# Design review: a minibinder against a Deinococcus DUF3108 domain-containing protein

The target was a DUF3108 domain-containing protein from Deinococcus.

Target sequence: MQTYLPPGTRTYQMSSGQMASGADKSVMTIKATPLSGDRMNVQTTMNGKTTPIVWTCTASGMKASIPAGAGGAQVNVDAGFLPDARKWKAGYSWNSSSKVNVNAPGVGGMNMTSTTVSKIVKQEKVTVPAGTFTALRVDSTTSMKMSLPAGTKLPPGMDLNQMTGGKTSTSAWYVQGVGMVKTTSADGSFSMVLTKIGK

Starting binder sequence: MSEDEARRLEASKRGLRRFLRDRGKSEEEIDEVQRALLKEGHEAQGFFWNLGIPFSLADAFFLVLLKYVFRKMAEEQ

This is the structural model for those sequences.
């Protein structure tokens, strides 16, 4: 069931309230192409660089991974879970988690884990550059934790407890047969909006 | 952005700036590095978001900052 992550090209404009005025154009283009075994190859292009992300559809939903050899990162992600069609209605909620290991010189690995609680809140109209859509809004809260290998020493003035471990609340709007058309942090400081739909 | 996210981001900026001052960098050099790492953090944020992990800029910048710092410390060995 891939009606909320369909094949094709989708272009998004990404915005962050922390970038200075005149910020670089933050354009993300994805090209989703079916693979065998109920998978979708989602090639993501930002700033002229293309990264493959493979989404695997299982009975419970879709999970993302990064092909082996992509810079040493290993990812197990449930955040893009698209429930069975019968569950796409207001009130449905689910939990998901992710684990990311990122290699760094001299330290072996930095581990990031996240947990997310998501709920389909309601159907509503949303207008983005690509058009006006009737979408299902999904609200989520994500908690992130980073850890370092035992014995790792941070430079003076750096403290994991002060710098990481926050919560992020987001909203995302999905349209059947189109995919995600908008997402934003609850405070509006981060967003992605659909600008173009292609093949 | 939330006050908590802003506080965490500023803490990371202060940590970077102290790290570079301790190594004798000028304020102009420090500003350039900070700008470059913030841009890299913004790109990393988009990357994680596409994986379904909606990290804040503060989280993404901190990850980029740690990679930078550990690389520099390894070079000092």
């Amino acid at each position: 069931m891939q009606t909320y992550l369909p094949p094709g090209t989708r272009t998004y404009q990404m915005s962050s309230g922390q970038m200075a005025s005149g910020a670089d154009k933050s354009v993300m283009t994805i090209k989703a192409t079916p693979l065998s075994g109920d998978r979708m190859n989602v090639q993501t292009t930002m700033n002229g660089k293309t990264t493959p992300i493979v989404w695997t559809c299982t009975a419970s939903g879709m999970k993302a991974s990064i092909p082996a050899g992509a810079g040493g990162a290993q990812v197990n992600v449930d955040a893009g879970f698209l429930p069975d069609a019968r569950k796409w209605k207001a009130g449905y909620s689910w939990n998901s988690s992710s684990k990311v290991n990122v290699n760094a010189p001299g330290v072996g690995g930095m581990n990031m884990t996240s947990t997310t609680v998501s709920k389909i809140v309601k159907q509503e109209k949303v207008t983005v550059p690509a058009g006006t859509f009737t979408a299902l809004r999904v609200d989520s809260t994500t908690s992130m934790k980073m850890s370092l290998p035992a014995g790792t020493k941070l430079p003076p003035g750096m403290d994991l407890n002060q710098m990481t471990g926050g919560k992020t609340s987001t909203s995302a709007w999905y349209v059947q047969g189109v995919g995600m058309v908008k997402t934003t942090s609850a405070d509006g400081s981060f967003s992605m909006v659909l600008t173009k739909i292609g093949k | 952005m939330s006050e908590d996210e802003a506080r965490r981001l500023e803490a990371s900026k202060r940590g970077l700036r102290r790290f570079l001052r301790d190594r004798g960098k000028s304020e102009e050099e420090i500003d350039e590095v900070q700008r470059a790492l913030l841009k890299e953090g913004h790109e990393a944020q988009g990357f994680f978001w596409n994986l379904g992990i909606p990290f804040s800029l503060a989280d993404a910048f901190f990850l980029v900052l740690l990679k930078y710092v550990f690389r520099k410390m390894a070079e000092e060995q």

All structures and effects on binding described here were computed, not measured.

## Helix 2, the loop after it and the N-terminal end

Trial 1 tested F47M/P54L on the starting binder, and the predicted verdict was a large loss. Binder F47, in helix 2, had packed against target T51 and I66, while P54, in the loop that follows, had rested on target T142 and T170. The variant could not be placed reliably on the target. Losing the aromatic ring or the proline's restraint on the loop may have been responsible, but the two were not separated. The start remained the working design.

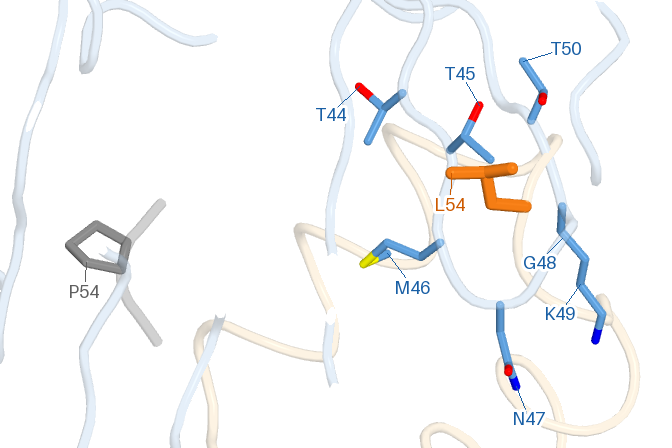
P54L is shown with the variant overlaid on the earlier design's pose, the old side chain in gray, the new one in orange and target residues T44 to T50 in blue. Each close-up shows one of several predicted models, with close polar atoms joined by dashes; only those that persist from model to model count as bonds in the text.

Given D4H in trial 2, binding was expected to be essentially unaltered. Binder D4, in helix 1, had no consistent partner, and histidine only grazed target G165 and G166. The position seemed too peripheral for its charge to matter much, and the substitution was not kept.

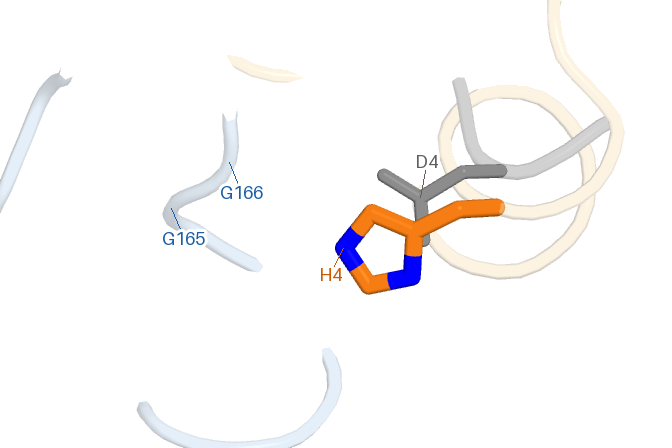
D4H is shown beside target G165 and G166.

The likely effect of G46W/P54L in trial 3 was much weaker predicted binding. Binder G46, in helix 2, had lain just within reach of target M14 and M28, so tryptophan may have found no room. The proline that sat on target T142 and T170 was also gone, and again no dependable pose emerged. Its presence in both large losses made P54L a suspect, though it was never tested alone. The pair was discarded.

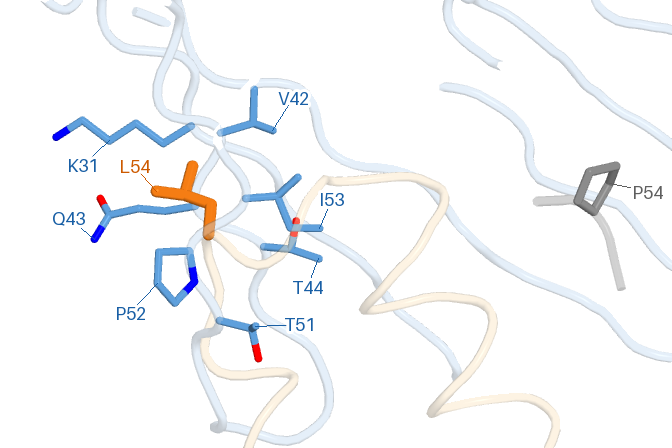
P54L is shown with the variant overlaid on the earlier design's pose, along with target K31, V42 to T44 and T51 to I53.

Trial 4 tested H42F, and the computed verdict was a gain. Binder H42, in helix 2, had packed against target M14, S15, S16 and M19. Phenylalanine held these contacts and added target D24, K25, S26 and F190. A larger, nonpolar ring probably filled this patch of strands more completely and suited its methionine and aromatic side chains. H42F entered the working design.

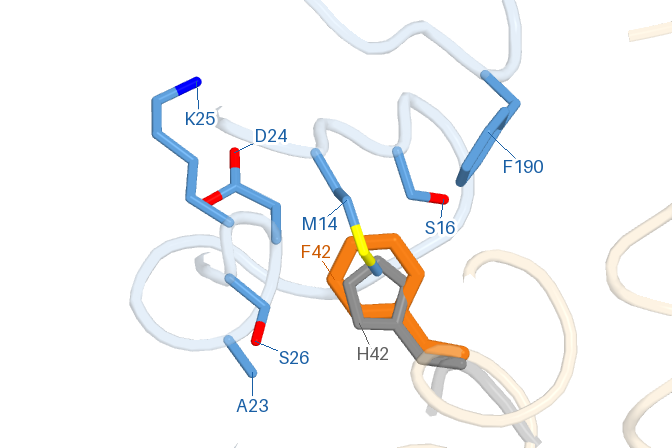
H42F is shown among target M14, S16, A23 to S26 and F190.

## The target's strands and their surroundings

With F48V/F62N in trial 5, expected binding stayed about level. Valine at binder position 48 lost the contact with target V100. In helix 3, binder F62 had touched target M146, L160, M163 and T164; asparagine kept the last two and hydrogen-bonded to the M163 backbone. Neither ring appeared indispensable, although new contacts, including some from binder A11 and K39, may have masked a cost. Neither substitution was retained.

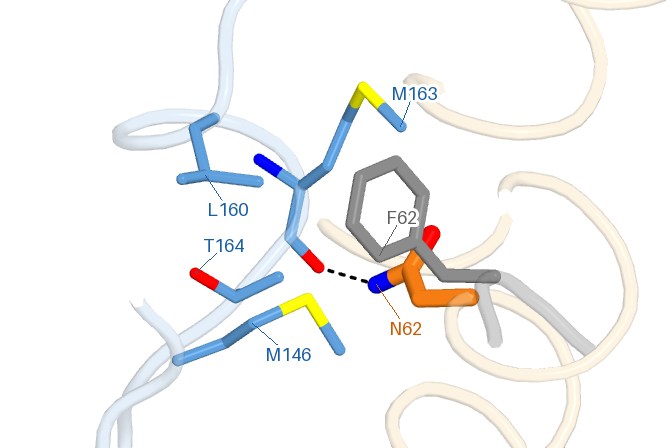
F62N is shown with target M146, L160, M163 and T164.

The predicted effect of F42Y/G52Y in trial 6 was weaker binding. Binder Y42 formed hydrogen bonds to the backbone of target M14 and S15 but gave up the packing against D24, K25 and S26. In the binder loop, G52 had made no lasting contact, whereas tyrosine reached target W55, L82 and Y174. The hydroxyl may have displaced the ring at 42, or the loop may have needed glycine's backbone freedom. The working design kept F42 and G52.

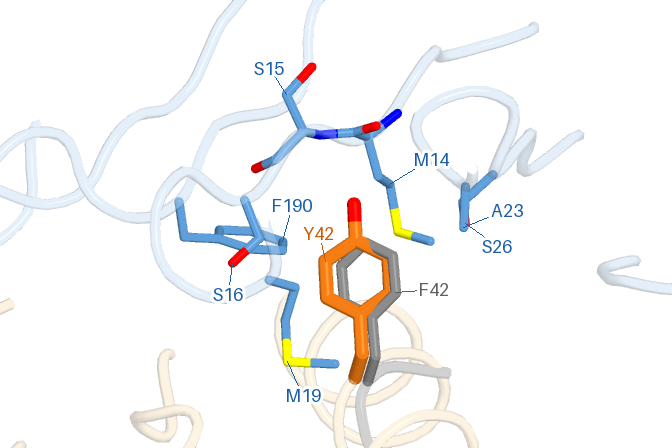
F42Y is shown with target M14 to S16, M19, A23, S26 and F190.

Trial 7 tested E43L/N50E, both in helix 2, and the modelled verdict was neutral. Leucine lay against target N47 as glutamate had. Binder N50 had packed against target M28 and hydrogen-bonded to T44; glutamate lost that bond, kept M28 and reached I30. Binder D59 also gained hydrogen bonds to target T164 and the G165 backbone. These exchanges may have balanced out, and the pair was set aside.

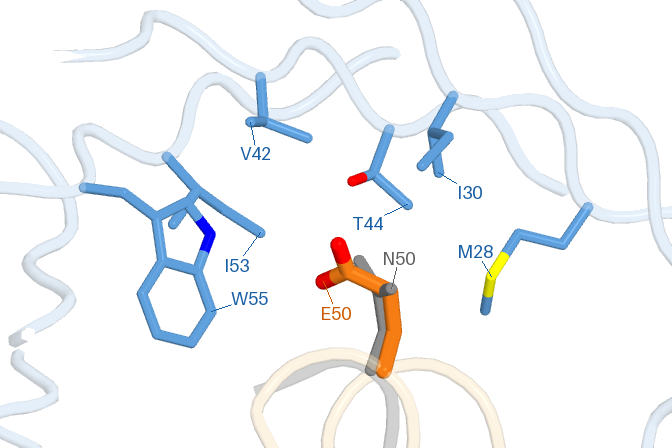
N50E is shown with target M28, I30, V42, T44, I53 and W55.

Given A11Q/E43D in trial 8, no clear change in binding was expected. Binder A11, in helix 1, had skimmed target Q162 and M163, and glutamine settled against M163. Aspartate at binder position 43 replaced simple packing against target N47 with hydrogen bonds to S26 and N47 and contact with M46. Such polar bonds often repay little more than the cost of displacing water, which may have applied here. The working design was unchanged.

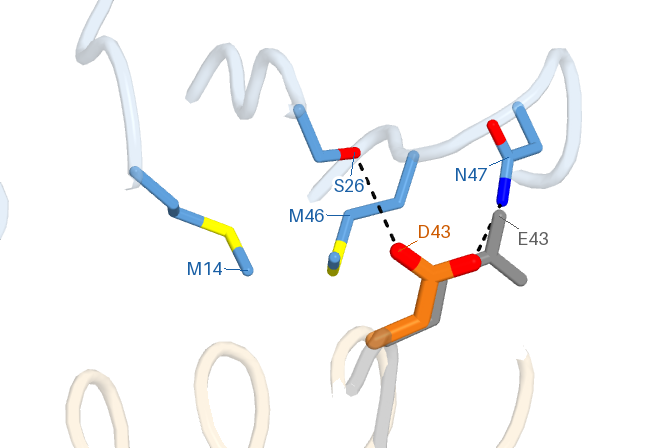
E43D is shown with target M14, S26, M46 and N47.

In trial 9, L57F was predicted to make binding neither stronger nor weaker. At this position early in binder helix 3, both side chains lay against target Q18 and M19. The larger ring found no new partner, suggesting that extra hydrophobic bulk offered little here. Leucine stayed.

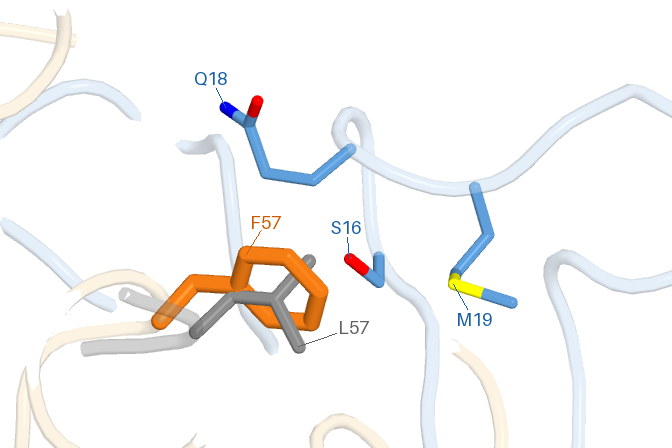
L57F is shown next to target S16, Q18 and M19.

## Along helix 3 and the neighboring helix 1

Trial 10 tested R8T/R71M, and the predicted verdict was neutral. Binder R8 had packed against target M163 and T164 and hydrogen-bonded to the G165 backbone. The shorter threonine bonded to the backbone of target Q162 instead and still touched M163. In helix 3, methionine reached target P105, where binder R71 had no stable contact in the working design. One set of surface contacts apparently served as well as the other, and neither substitution was carried forward.

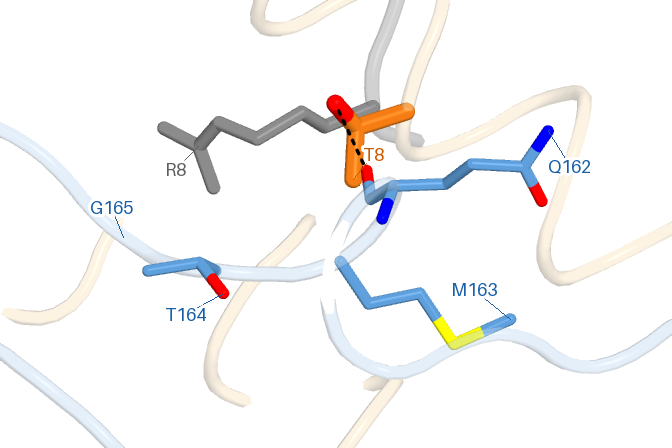
R8T is shown with target Q162 to G165.

With F70L in trial 11, binding was expected to remain much the same. Binder F70, in helix 3, had contacted target V107, T152 and L154, while leucine reached only V107. The contacts with the target loop carrying T152 and L154 therefore seemed to contribute little. The working design retained F70.

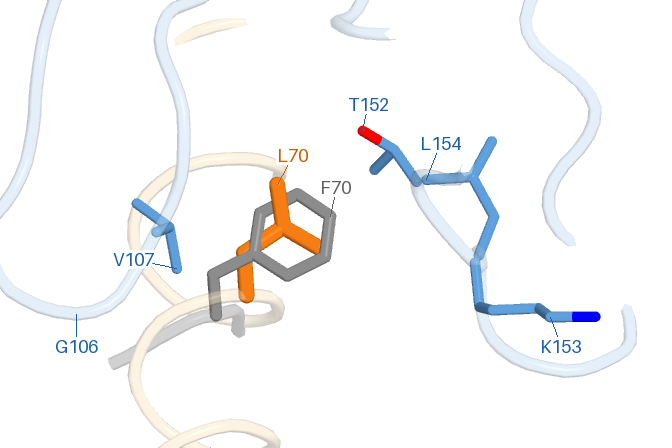
F70L is shown with target G106, V107 and T152 to L154.

The computed effect of L57R/F62A in trial 12 was stronger binding. Arginine at binder position 57 exchanged leucine's packing against target Q18 and M19 for a hydrogen bond to S16 and a salt bridge with D24. Alanine at binder position 62 kept only target M163, releasing M146, L160 and T164. Binder R8 meanwhile shifted its hydrogen bonding from the backbone of target G165 to that of N161 and T164, and binder L38 and F42 lost touch with target M19.

Pairing a long, positive side chain with the target's aspartate was a plausible source of the gain, but the small alanine may also have let the binder settle differently near target M163. Neither substitution was isolated, so the credit belonged to the pair. Both joined H42F in the working design.

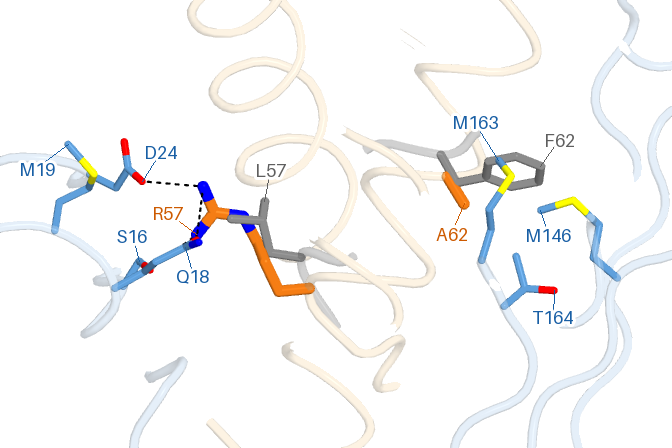
L57R and F62A are shown with target S16, Q18, M19, D24, M146, M163 and T164.

## The rim of the interface

Trial 13 tested K39Q, and the computed verdict was neutral. In the working design, binder K39 in helix 2 only brushed target N47, and glutamine made similarly faint contact with target D24. The lysine's salt bridge to D24 in the starting design was already absent, so there was probably little to lose. The substitution was not adopted.

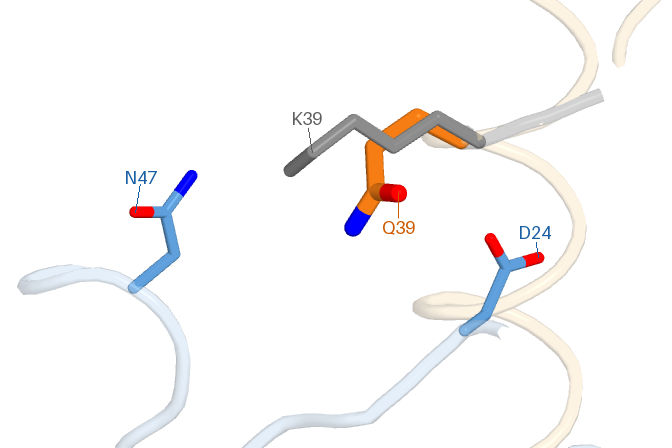
K39Q is shown with target D24 and N47.

Given M1G/A74I in trial 14, expected binding was about the same. Glycine removed the binder N-terminus's packing against target Q18, and the backbone of binder S2 lost its hydrogen bond to target D187. Near the end of helix 3, isoleucine kept alanine's contact with target P105 and added G106. Either both ends mattered little or their effects cancelled, and the pair was left out.

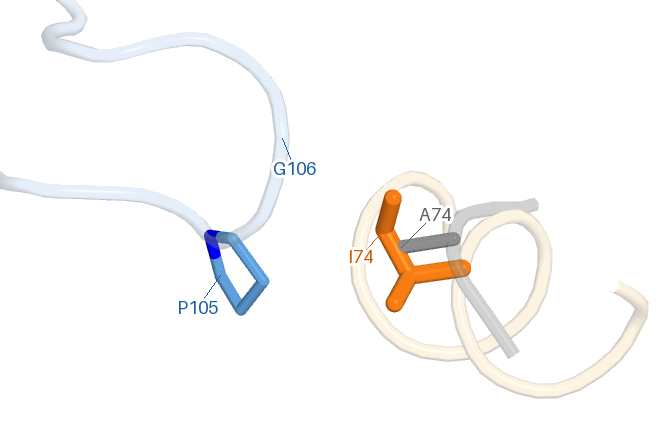
A74I is shown beside target P105 and G106.

In trial 15, G15W/F55I was predicted to weaken binding. Binder G15, in helix 1, had hardly reached target G157 and M158. Tryptophan packed against both, along with target P155 and M163, and hydrogen-bonded to the P156 and G157 backbone. However, binder S12, R18 and F19 lost their own contacts with that region. In the binder loop, F55 had nestled against target V100, M112 and M144, whereas isoleucine only grazed M112, M144 and T168.

Underfilling that hydrophobic patch was a reasonable explanation, although tryptophan may also have pushed its neighbors off the target. Both substitutions were dropped.

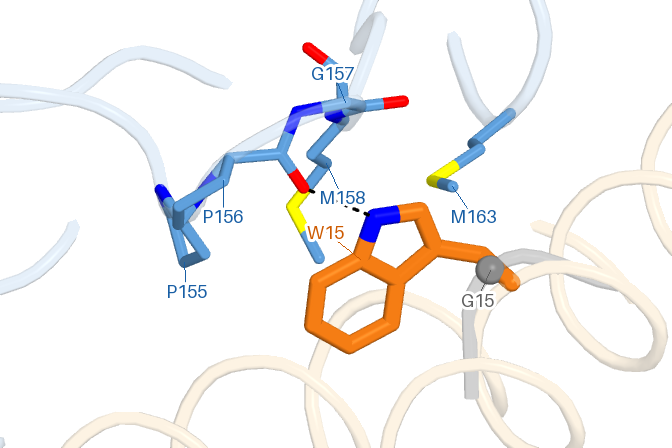
G15W is shown with target P155 to M158 and M163.

Trial 16 tested K13H/L16I, both in helix 1, and the modelled verdict was neutral. Neither side chain at binder position 13 engaged the target consistently, and both at position 16 made only glancing contact with target M158. Binder F19 also picked up that methionine, without evident benefit. The working design stood.

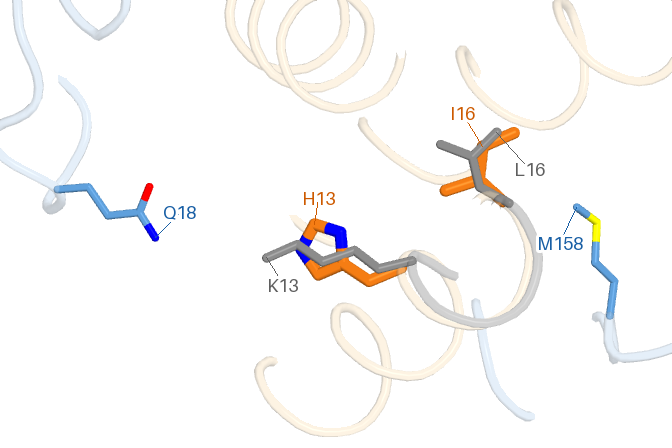
K13H and L16I are shown with target Q18 and M158.

## The interface as a whole

The best design overall was the start with H42F/L57R/F62A. It was predicted to bind far better than the start, and its interface was modelled with confidence.

Final binder sequence: MSEDEARRLEASKRGLRRFLRDRGKSEEEIDEVQRALLKEGFEAQGFFWNLGIPFSRADAFALVLLKYVFRKMAEEQ

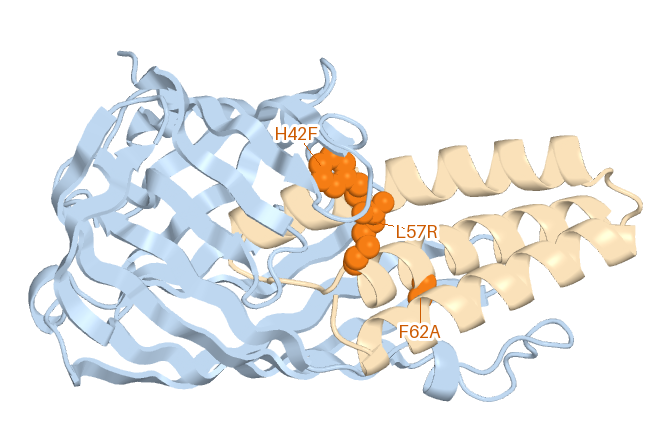
The whole final complex is shown with the target in pale blue, the binder in pale orange and the side chains of H42F/L57R/F62A as orange spheres.

The predictions favored a binder that covered the target's methionine-rich strands with nonpolar side chains. The clearest preference was for phenylalanine over histidine at binder position 42, against target M14 and F190. Binder F47 on target T51 and I66, P54 on target T142 and T170, and F55 on target V100, M112 and M144 also looked worth preserving, although that evidence came from paired substitutions. Binder W49, L51, L63 and L66 added further packing but were never varied.

In helix 3, the predictions favored arginine at binder position 57, within reach of target S16 and D24, together with alanine at 62. They were largely indifferent to the substitutions tried near the binder's termini, at positions 39, 43 and 70, and at most of the sampled positions in helix 1.

The predictions argued against combinations that replaced binder P54, removed the rings of F47 or F55, added a hydroxyl to F42, or put large aromatic side chains in place of G15, G46 or G52. Extra contacts and hydrogen bonds alone were a poor guide: the favored design kept the packing of helix 2 and its loop, with a nonpolar ring at 42, a positive charge at 57 and a small side chain at 62.